Side-chain swaps in a minibinder against ribosomal RNA small subunit methyltransferase G

The target is ribosomal RNA small subunit methyltransferase G from Bifidobacteriaceae: MTDELNGSPILNDVLGDALPMLEVFHAKLEREGEPRGLIGPRDVDIIWERHILNSAAIVPFIREATDGMRFKTVADVGSGGGFPGIVAAACLPDHEFTLIEPMERRVEWLEECVNEMGLENVTIIRARSEEVITSLRKDRSKHPYAVVTCRAVAPMTKLSGWTLPLLKPQGRLVALKGRSAPAEIEKAAKMIAKFKGVRPRVVEAPVGPGLESTHVVLVDKK

The starting binder is: DDEEFMYNLYSMAGEDVVNELKDYYFGGNLSEKKKALARIDIAYAIKKMGITEEEFKEKLKRI

In silico complex, binder last:
């Protein structure tokens, strides 16, 4: 079985100039993603929609958050199989992406993807988010990020502490979440505030023509 | 340990699937189609994590 969206004009409509790189990424995911535990067994026929186009839905929010900045820096927390970090990096060649991933085999996967796709704007750090946060506090030559991205690596109550401390003042968390996102941000209100997050909100972001929208959580850093 | 399990499961399956797996074991009234899908997802996760189904269920309950 091949991906349901292979050859669809939707791919070029949404991904534009990023499509050639993302076709390399998709082919690698199709061969290796499920056997290596990077995507679930239900997803093998829907990689374009479920993972790649869904990830690309955050790009407008990143672009808005970095508009006018001298240094357009993005940290992707818990990058895993490359979602959303690899996809967003391909779509935003003028941004500098740091992929933060603690697991060695997933770091190896990400390095393979970056090399095979020819991405030039990606740095991969094998670390837990807390270690990067500590490093930022200790080393004044290191700078917090304009944007932090992630996909659903934890409930918002936990995720807030792994993401918001990476942000510079006036930075933005852009997180892909599921259908429970509104309830999650209500439950996490105190944790979000603890880490200096403000205006937590959920937006429905388009994934593509005729495709179901995704949920994006936005939190601004004060 | 529980944070590592949570991270691995969420990044592998996604939030909506994790909630379906919780419903499968602990309270959901899933359709037969969703039960069959949950069994597939559980078998996959157990294999990739190298744990027993009993261990998986116990860890899933705690997150």
């Amino acid at each position: 079985m091949t991906d349901e969206l292979n050859g669809s004009p939707i791919l070029n409509d949404v991904l534009g100039d990023a499509l050639p790189m993302l076709e390399v990424f998709h082919a690698k995911l199709e061969r290796e993603g499920e056997p290596r535990g990077l995507i679930g067994p239900r997803d093998v026929d829907i990689i374009w929609e479920r993972h790649i186009l869904n990830s690309a839905a955050i790009v407008p929010f990143i672009r808005e958050a970095t508009d006018g900045m001298r240094f357009k820096t993005v940290a992707d927390v818990g990058s895993g199989g490359g979602f959303p970090g690899i996809v967003a990096a391909a779509c935003l060649p003028d941004h500098e992406f740091t992929l933060i991933e603690p697991m060695e085999r997933r770091v190896e996967w990400l390095e393979e993807c970056v090399n095979e796709m020819g991405l030039e704007n990606v740095t991969i750090i094998r670390a837990r988010s807390e270690e990067v946060i500590t490093s930022l506090r200790k080393d004044r030559s290191k700078h917090p990020y304009a944007v932090v991205t992630c996909r659903a690596v934890a409930p918002m109550t936990k995720l807030s502490g792994w993401t918001l401390p990476l942000l510079k003042p006036q930075g933005r968390l852009v997180a892909l979440k599921g259908r429970s996102a509104p309830a999650e941000i209500e439950k996490a209100a105190k944790m979000i505030a603890k880490f200096k997050g403000v205006r937590p909100r959920v937006v429905e972001a388009p994934v593509g023509p005729g495709l179901e929208s995704t949920h994006v959580v936005l939190v601004d850093k004060k | 340990d529980d944070e590592e399990f949570m991270y691995n499961l969420y990044s592998m399956a996604g939030e909506d699937v994790v909630n379906e797996l919780k419903d499968y074991y602990f309270g959901g009234n899933l359709s037969e189609k969703k039960k069959a899908l949950a069994r597939i997802d559980i078998a996959y996760a157990i294999k990739k994590m190298g744990i027993t189904e009993e261990e998986f269920k116990e860890k899933l309950k705690r997150i």

All structures and binding effects described here are computed rather than measured.

Provided M6I/N8Q/E15N is present, the binder's hold on the target is predicted to loosen. In the starting design, the parent for now, Met6 lies against target Ala154 and Pro155, Asn8 touches target Met103, and Glu15 forms a salt bridge with target Lys177. Neutral asparagine cannot keep that bridge, but the candidate has no reliable modelled placement, and no single swap can be blamed.

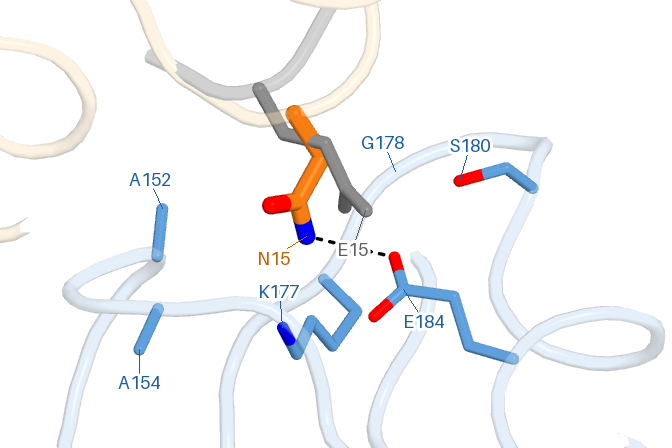
E15N near target Lys177, Gly178 and Ser180, with the old side chain gray, the new one orange and target residues blue. These views use one predicted model apiece and draw its polar contacts as dashes; a bond that most other predictions lack is treated as absent in the text.

All told, the Y7M/E15R/E20F candidate is predicted to bind far more weakly. The parent's Tyr7 sits among target Gly78, Pro102, Met103 and Val153 and hydrogen-bonds to Glu101, while binder Glu15 and Glu20 pair with target Lys177 and Arg42. The new contacts are uncertain, but losing the hydroxyl and both acids together may explain the drop.

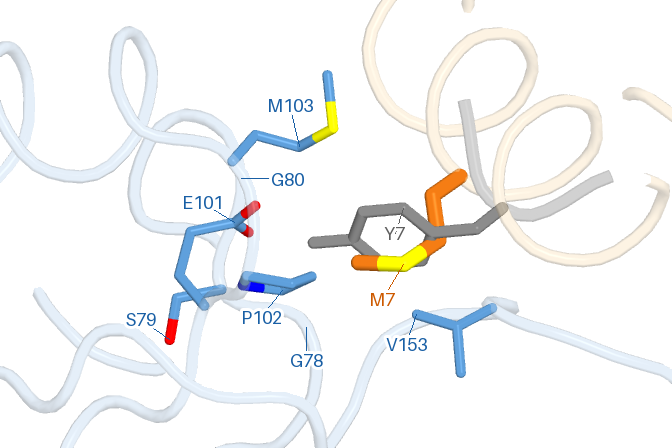
Y7M among target Gly78, Glu101, Pro102, Met103 and Val153.

In the M6R/E15W/V17D candidate, the modelled hold on the target is far weaker, and no dependable bound arrangement emerges. Binder Val17 only grazes target Arg42 in the parent. The other swaps put a charge where methionine met a nonpolar patch and a bulky ring where glutamate made polar contacts, and either could be costly.

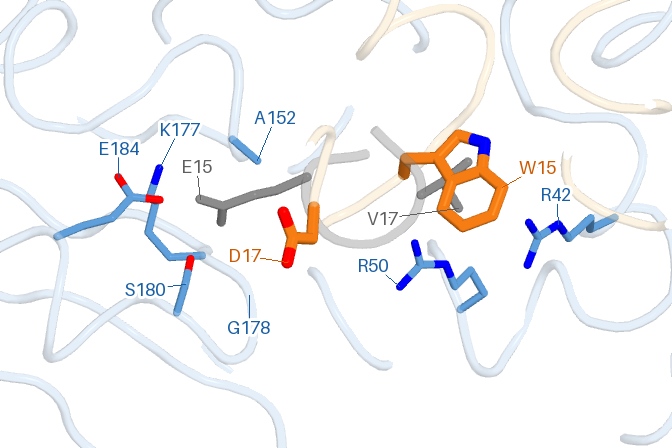
E15W and V17D overlaid on the parent's pose, near target Arg42, Lys177 and Ser180.

Here is what Y10L/Y44L does to this binder: it sharply lowers predicted affinity. The parent's Tyr10 covers target residues Ala152 to Pro155, and its Tyr44 hydrogen-bonds to the target backbone at Glu34 and Ile39. Leucine is shorter and has no hydroxyl, but the candidate's position is unresolved and the two effects cannot be separated here.

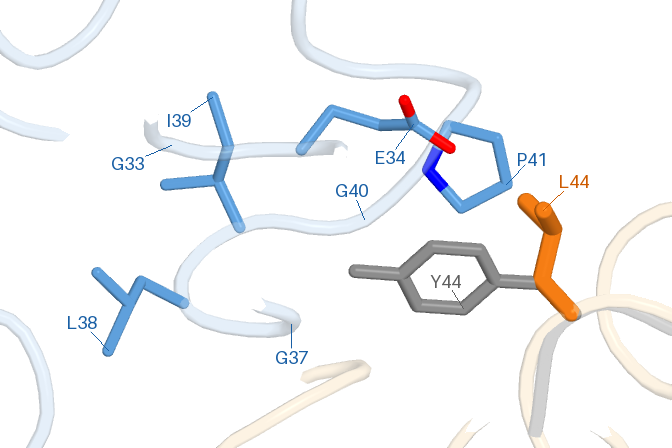
Y44L overlaid on the parent's pose, beside target Glu34, Ile39 and Pro41.

With E20Y/D41Q present, the binder's hold is expected to loosen. Glu20 in the binder's second helix and Asp41 in its third both form salt bridges with target Arg42. Although the new side chains cannot be placed with confidence, both are neutral, so the arginine presumably loses its charge partners.

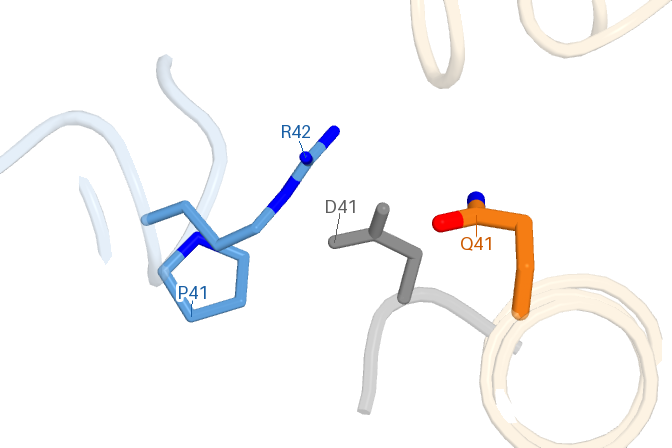
D41Q beside target Pro41 and Arg42.

Overall, the Y10L/E20Y candidate is computed to bind far more weakly, with no settled geometry. It gives up the ring beside target Val153 and one acid facing target Arg42. Both candidates carrying Y10L fall steeply, which suggests that the ring matters, though neither isolates it.

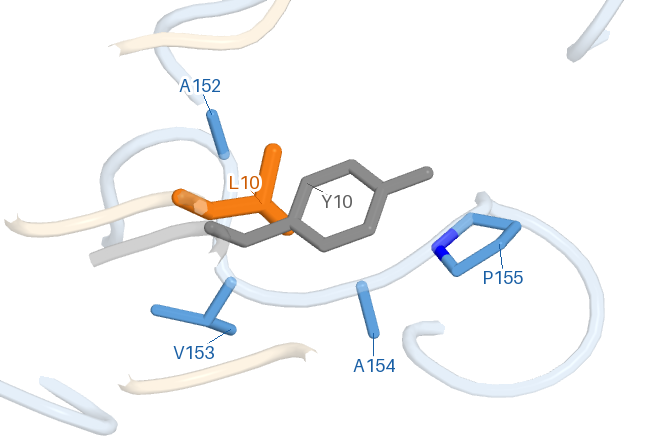
Y10L against target Ala152, Val153, Ala154 and Pro155.

In the E20L/A38K candidate, the predicted hold is weaker. Binder Ala38 has no lasting contact in the parent, whereas replacing Glu20 again removes a bridge to target Arg42. The new interface is unclear, but one acid fewer and an added lysine may suit that arginine poorly.

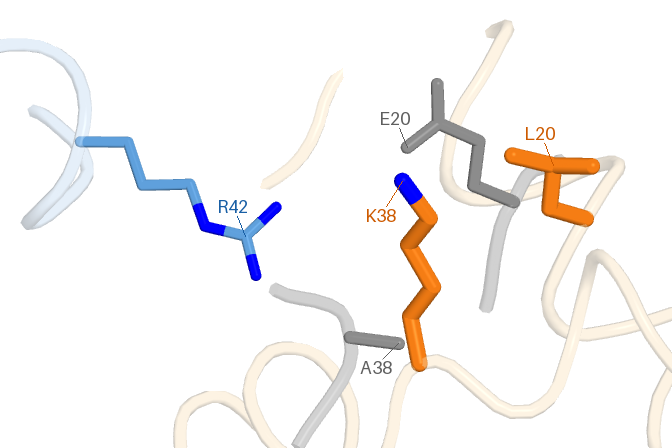
E20L and A38K shown with target Arg42.

The effect of E3L/S11K is to lower computed affinity. The parent's Glu3 bridges to target Arg128 and Lys158, and its Ser11 hydrogen-bonds to target Arg106. Leucine cannot pair with a charge, and lysine might crowd or repel Arg106, though the modelled complex is too uncertain to show this.

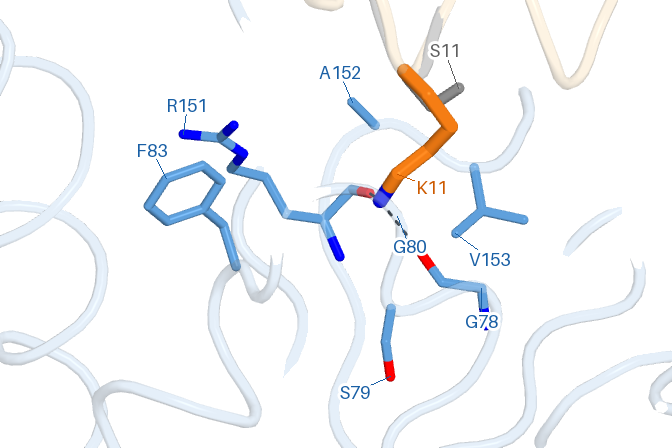
S11K near target Gly78, Ser79, Gly80 and Arg151.

Provided E3R/Y7M is present, the binder's predicted hold stays about the same, and the parent is retained. Binder Arg3 trades the bridges to target Arg128 and Lys158 for one to Glu130, still touching Trp162 but now facing a like charge in Arg128. Binder Met7 loses the hydrogen bond to target Glu101 and rests on Pro102 and Trp162. Gains and losses may cancel.

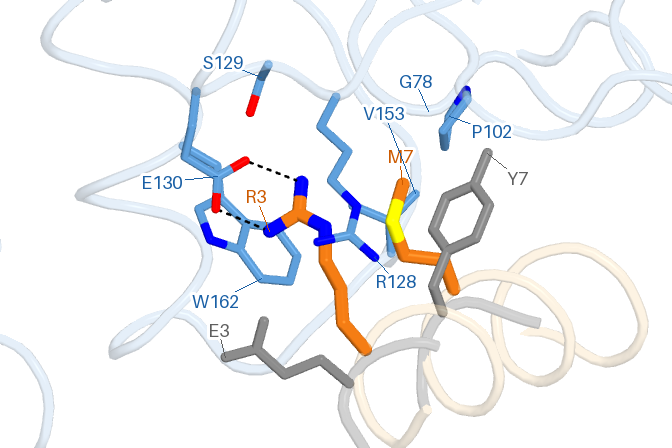
Y7M and E3R near target Pro102, Arg128, Glu130 and Trp162.

All told, the G14Q/D16S candidate is predicted to bind more weakly, and where it sits is doubtful. The parent's Asp16 engages target Arg179 through a salt bridge, which serine cannot form, and a hydrogen bond to its backbone. Binder Gly14 makes no steady contact, so any cost there may lie in the shape of its loop.

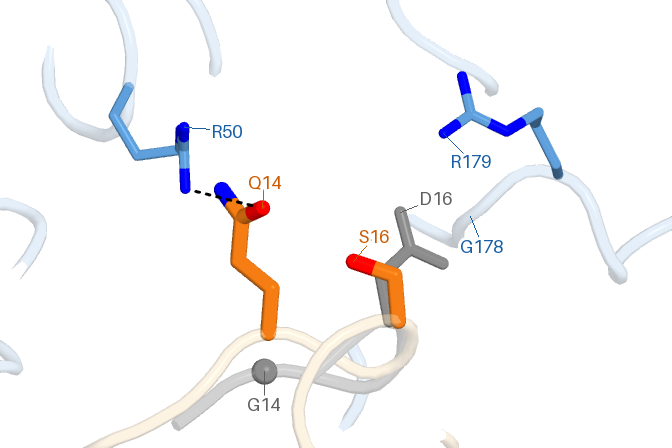
D16S and G14Q near target Arg50, Gly178 and Arg179.

In the N8Q/K48I candidate, the modelled hold is stronger, and this design becomes the parent. Binder Gln8 touches target Met103, as asparagine did. Binder Ile48 stays against target Gly37 but lacks lysine's hydrogen bond to the Pro35 backbone. A nonpolar side chain may suit this spot, but the contacts do not explain the gain.

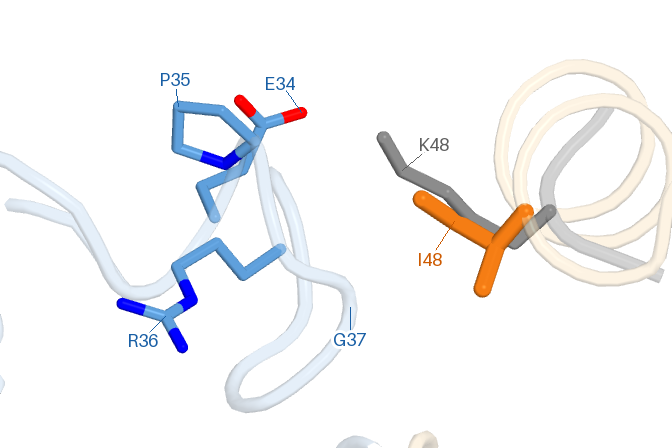
K48I beside target Pro35, Arg36 and Gly37.

Here is what D1S/Y44E does to the new parent: it greatly lowers predicted affinity. The swaps remove binder Asp1, which bridges to target Arg128, and the ring that lies across target Glu34, Gly37, Gly40 and Pro41. Repulsion between binder Glu44 and target Glu34 is plausible, although there is no trustworthy pose to confirm it.

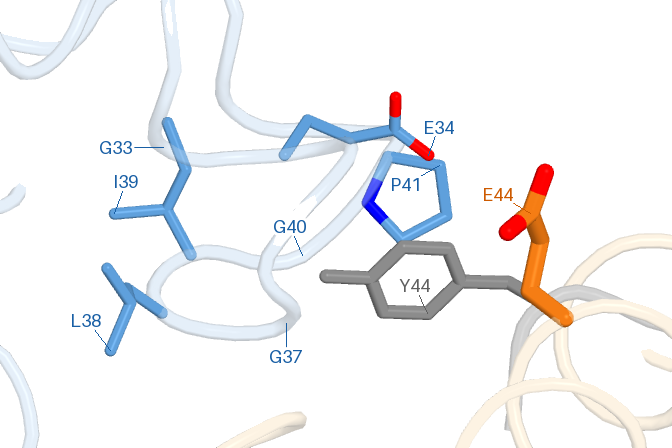
Y44E beside target Glu34, Gly37, Gly40 and Pro41.

With A13L/K47R present, the binder's hold is expected to tighten, and both swaps are carried forward. Neither position made steady contact before. Binder Arg47 now forms a salt bridge with target Glu34, and binder Leu13 brushes target Gly40 and Pro41. The binder's unchanged Met12 also settles onto target Gly37 and gains a backbone-to-backbone hydrogen bond with Gly40, so part of the benefit may be indirect.

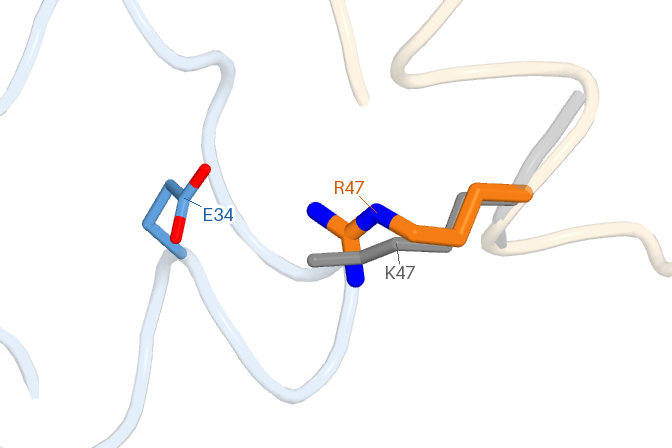
K47R shown with target Glu34.

Taken together, M6Q/N19E/Y44L gives stronger predicted binding, and the candidate becomes the parent. Binder Gln6 gives up most of methionine's packing against target Ala154, Pro155, Lys158 and Trp162, while binder position 19 still has no steady partner. Binder Leu44 loses tyrosine's hydrogen bonds but stays against target Glu34 and Pro41.

Nearby, binder Arg47 exchanges its salt bridge for a hydrogen bond to the backbone of target Pro35, and binder Ile48 gains contact with target Arg36. This resettling may outweigh the losses. It also points toward Y10L as the source of the earlier Y10L/Y44L drop, although the parents differ.

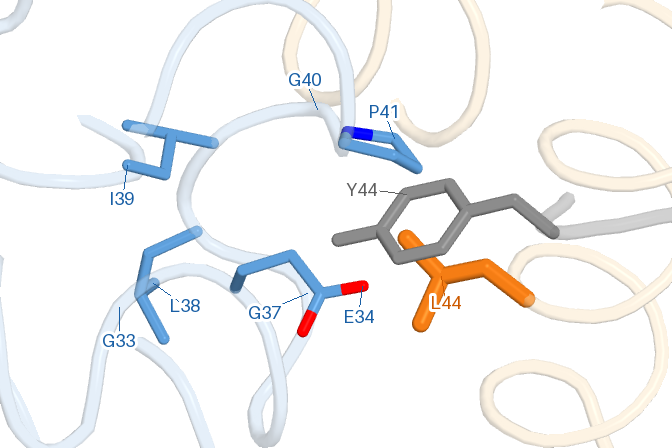
Y44L beside target Glu34, Ile39 and Pro41.

In the Q8D/L44S candidate, the computed hold is essentially unchanged, so the parent stays. Binder Asp8 keeps its contact with target Met103 and adds salt bridges to Arg105 and Arg106. Binder Ser44 hydrogen-bonds to target Glu34, and binder Arg47 regains its bridge to that residue. The cost of stripping water from polar groups, along with the lost leucine bulk, may offset these additions.

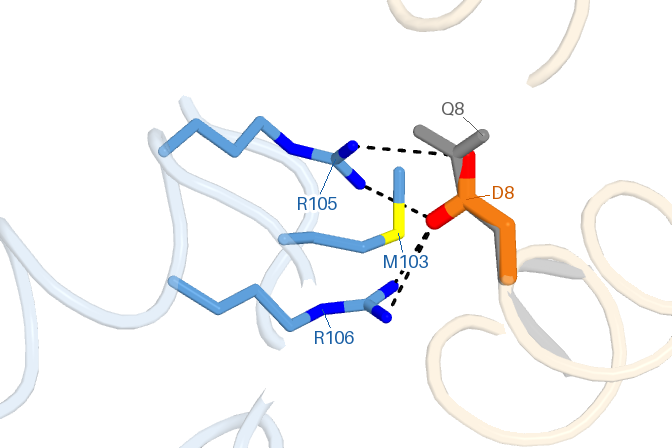
Q8D near target Met103, Arg105 and Arg106.

What Y7E/M12T does to this binder is lower its predicted affinity sharply. Binder Glu7 bridges to target Arg106, but it loses tyrosine's hydrogen bonds to target Gly78, Gly80 and Glu101 and most of its packing, and it brings a negative charge close to Glu101. Binder Glu3 also loses its bridge to target Arg128. Because binder Thr12 preserves methionine's contacts with target Gly37 and Gly40, position 7 is the likelier cause.

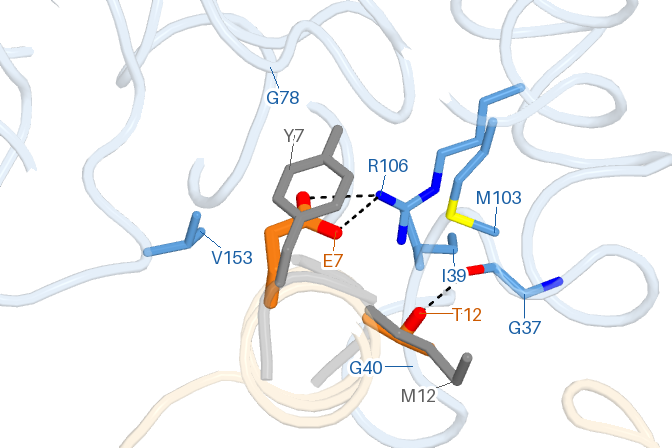
Y7E and M12T near target Gly37, Gly40, Gly78, Arg106 and Val153.

The best design carries M6Q/N8Q/A13L/N19E/Y44L/K47R/K48I, has a confidently modelled interface and is predicted to bind far better than the starting binder. Its sequence is: DDEEFQYQLYSMLGEDVVEELKDYYFGGNLSEKKKALARIDIALAIRIMGITEEEFKEKLKRI

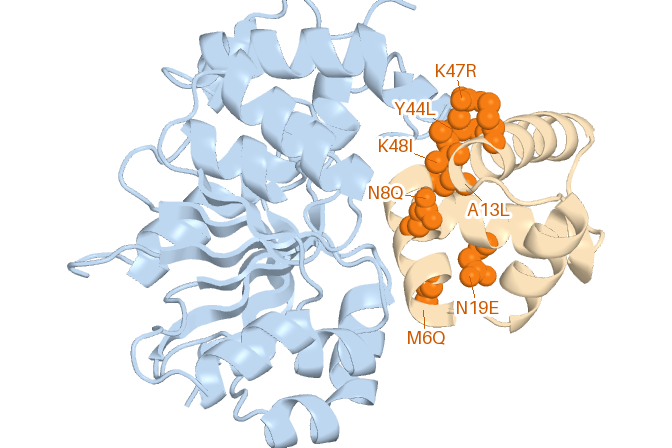
The final complex, with the target pale blue, the binder pale orange and side chains that differ from the start as orange spheres.

The predictions favor a binder whose first helix places Tyr7 among target Gly78, Glu101, Pro102 and Met103, and Tyr10 against target Val153. Binder Glu3 pairs with target Arg128 and Lys158, binder Gln8 and Ser11 meet target Met103 and Arg106, and the binder backbone at position 12 bonds to target Gly40. Acids at binder positions 20 and 41 suit target Arg42. Along target Glu34 to Pro41, the favored combination is nonpolar Ile40, Leu44 and Ile48 with Arg47 from the binder's third helix.

Since every swap is tested alongside others, the cautions are inferences. The predictions disfavor acids at binder positions 7 and 44, which face target glutamates, as well as leucine at 10 and removal of the acids at 15, 16, 20 and 41. Methionine at 7 is tolerated alongside Arg3, and serine at 44 alongside Asp8, but extra salt bridges do not by themselves ensure higher predicted affinity.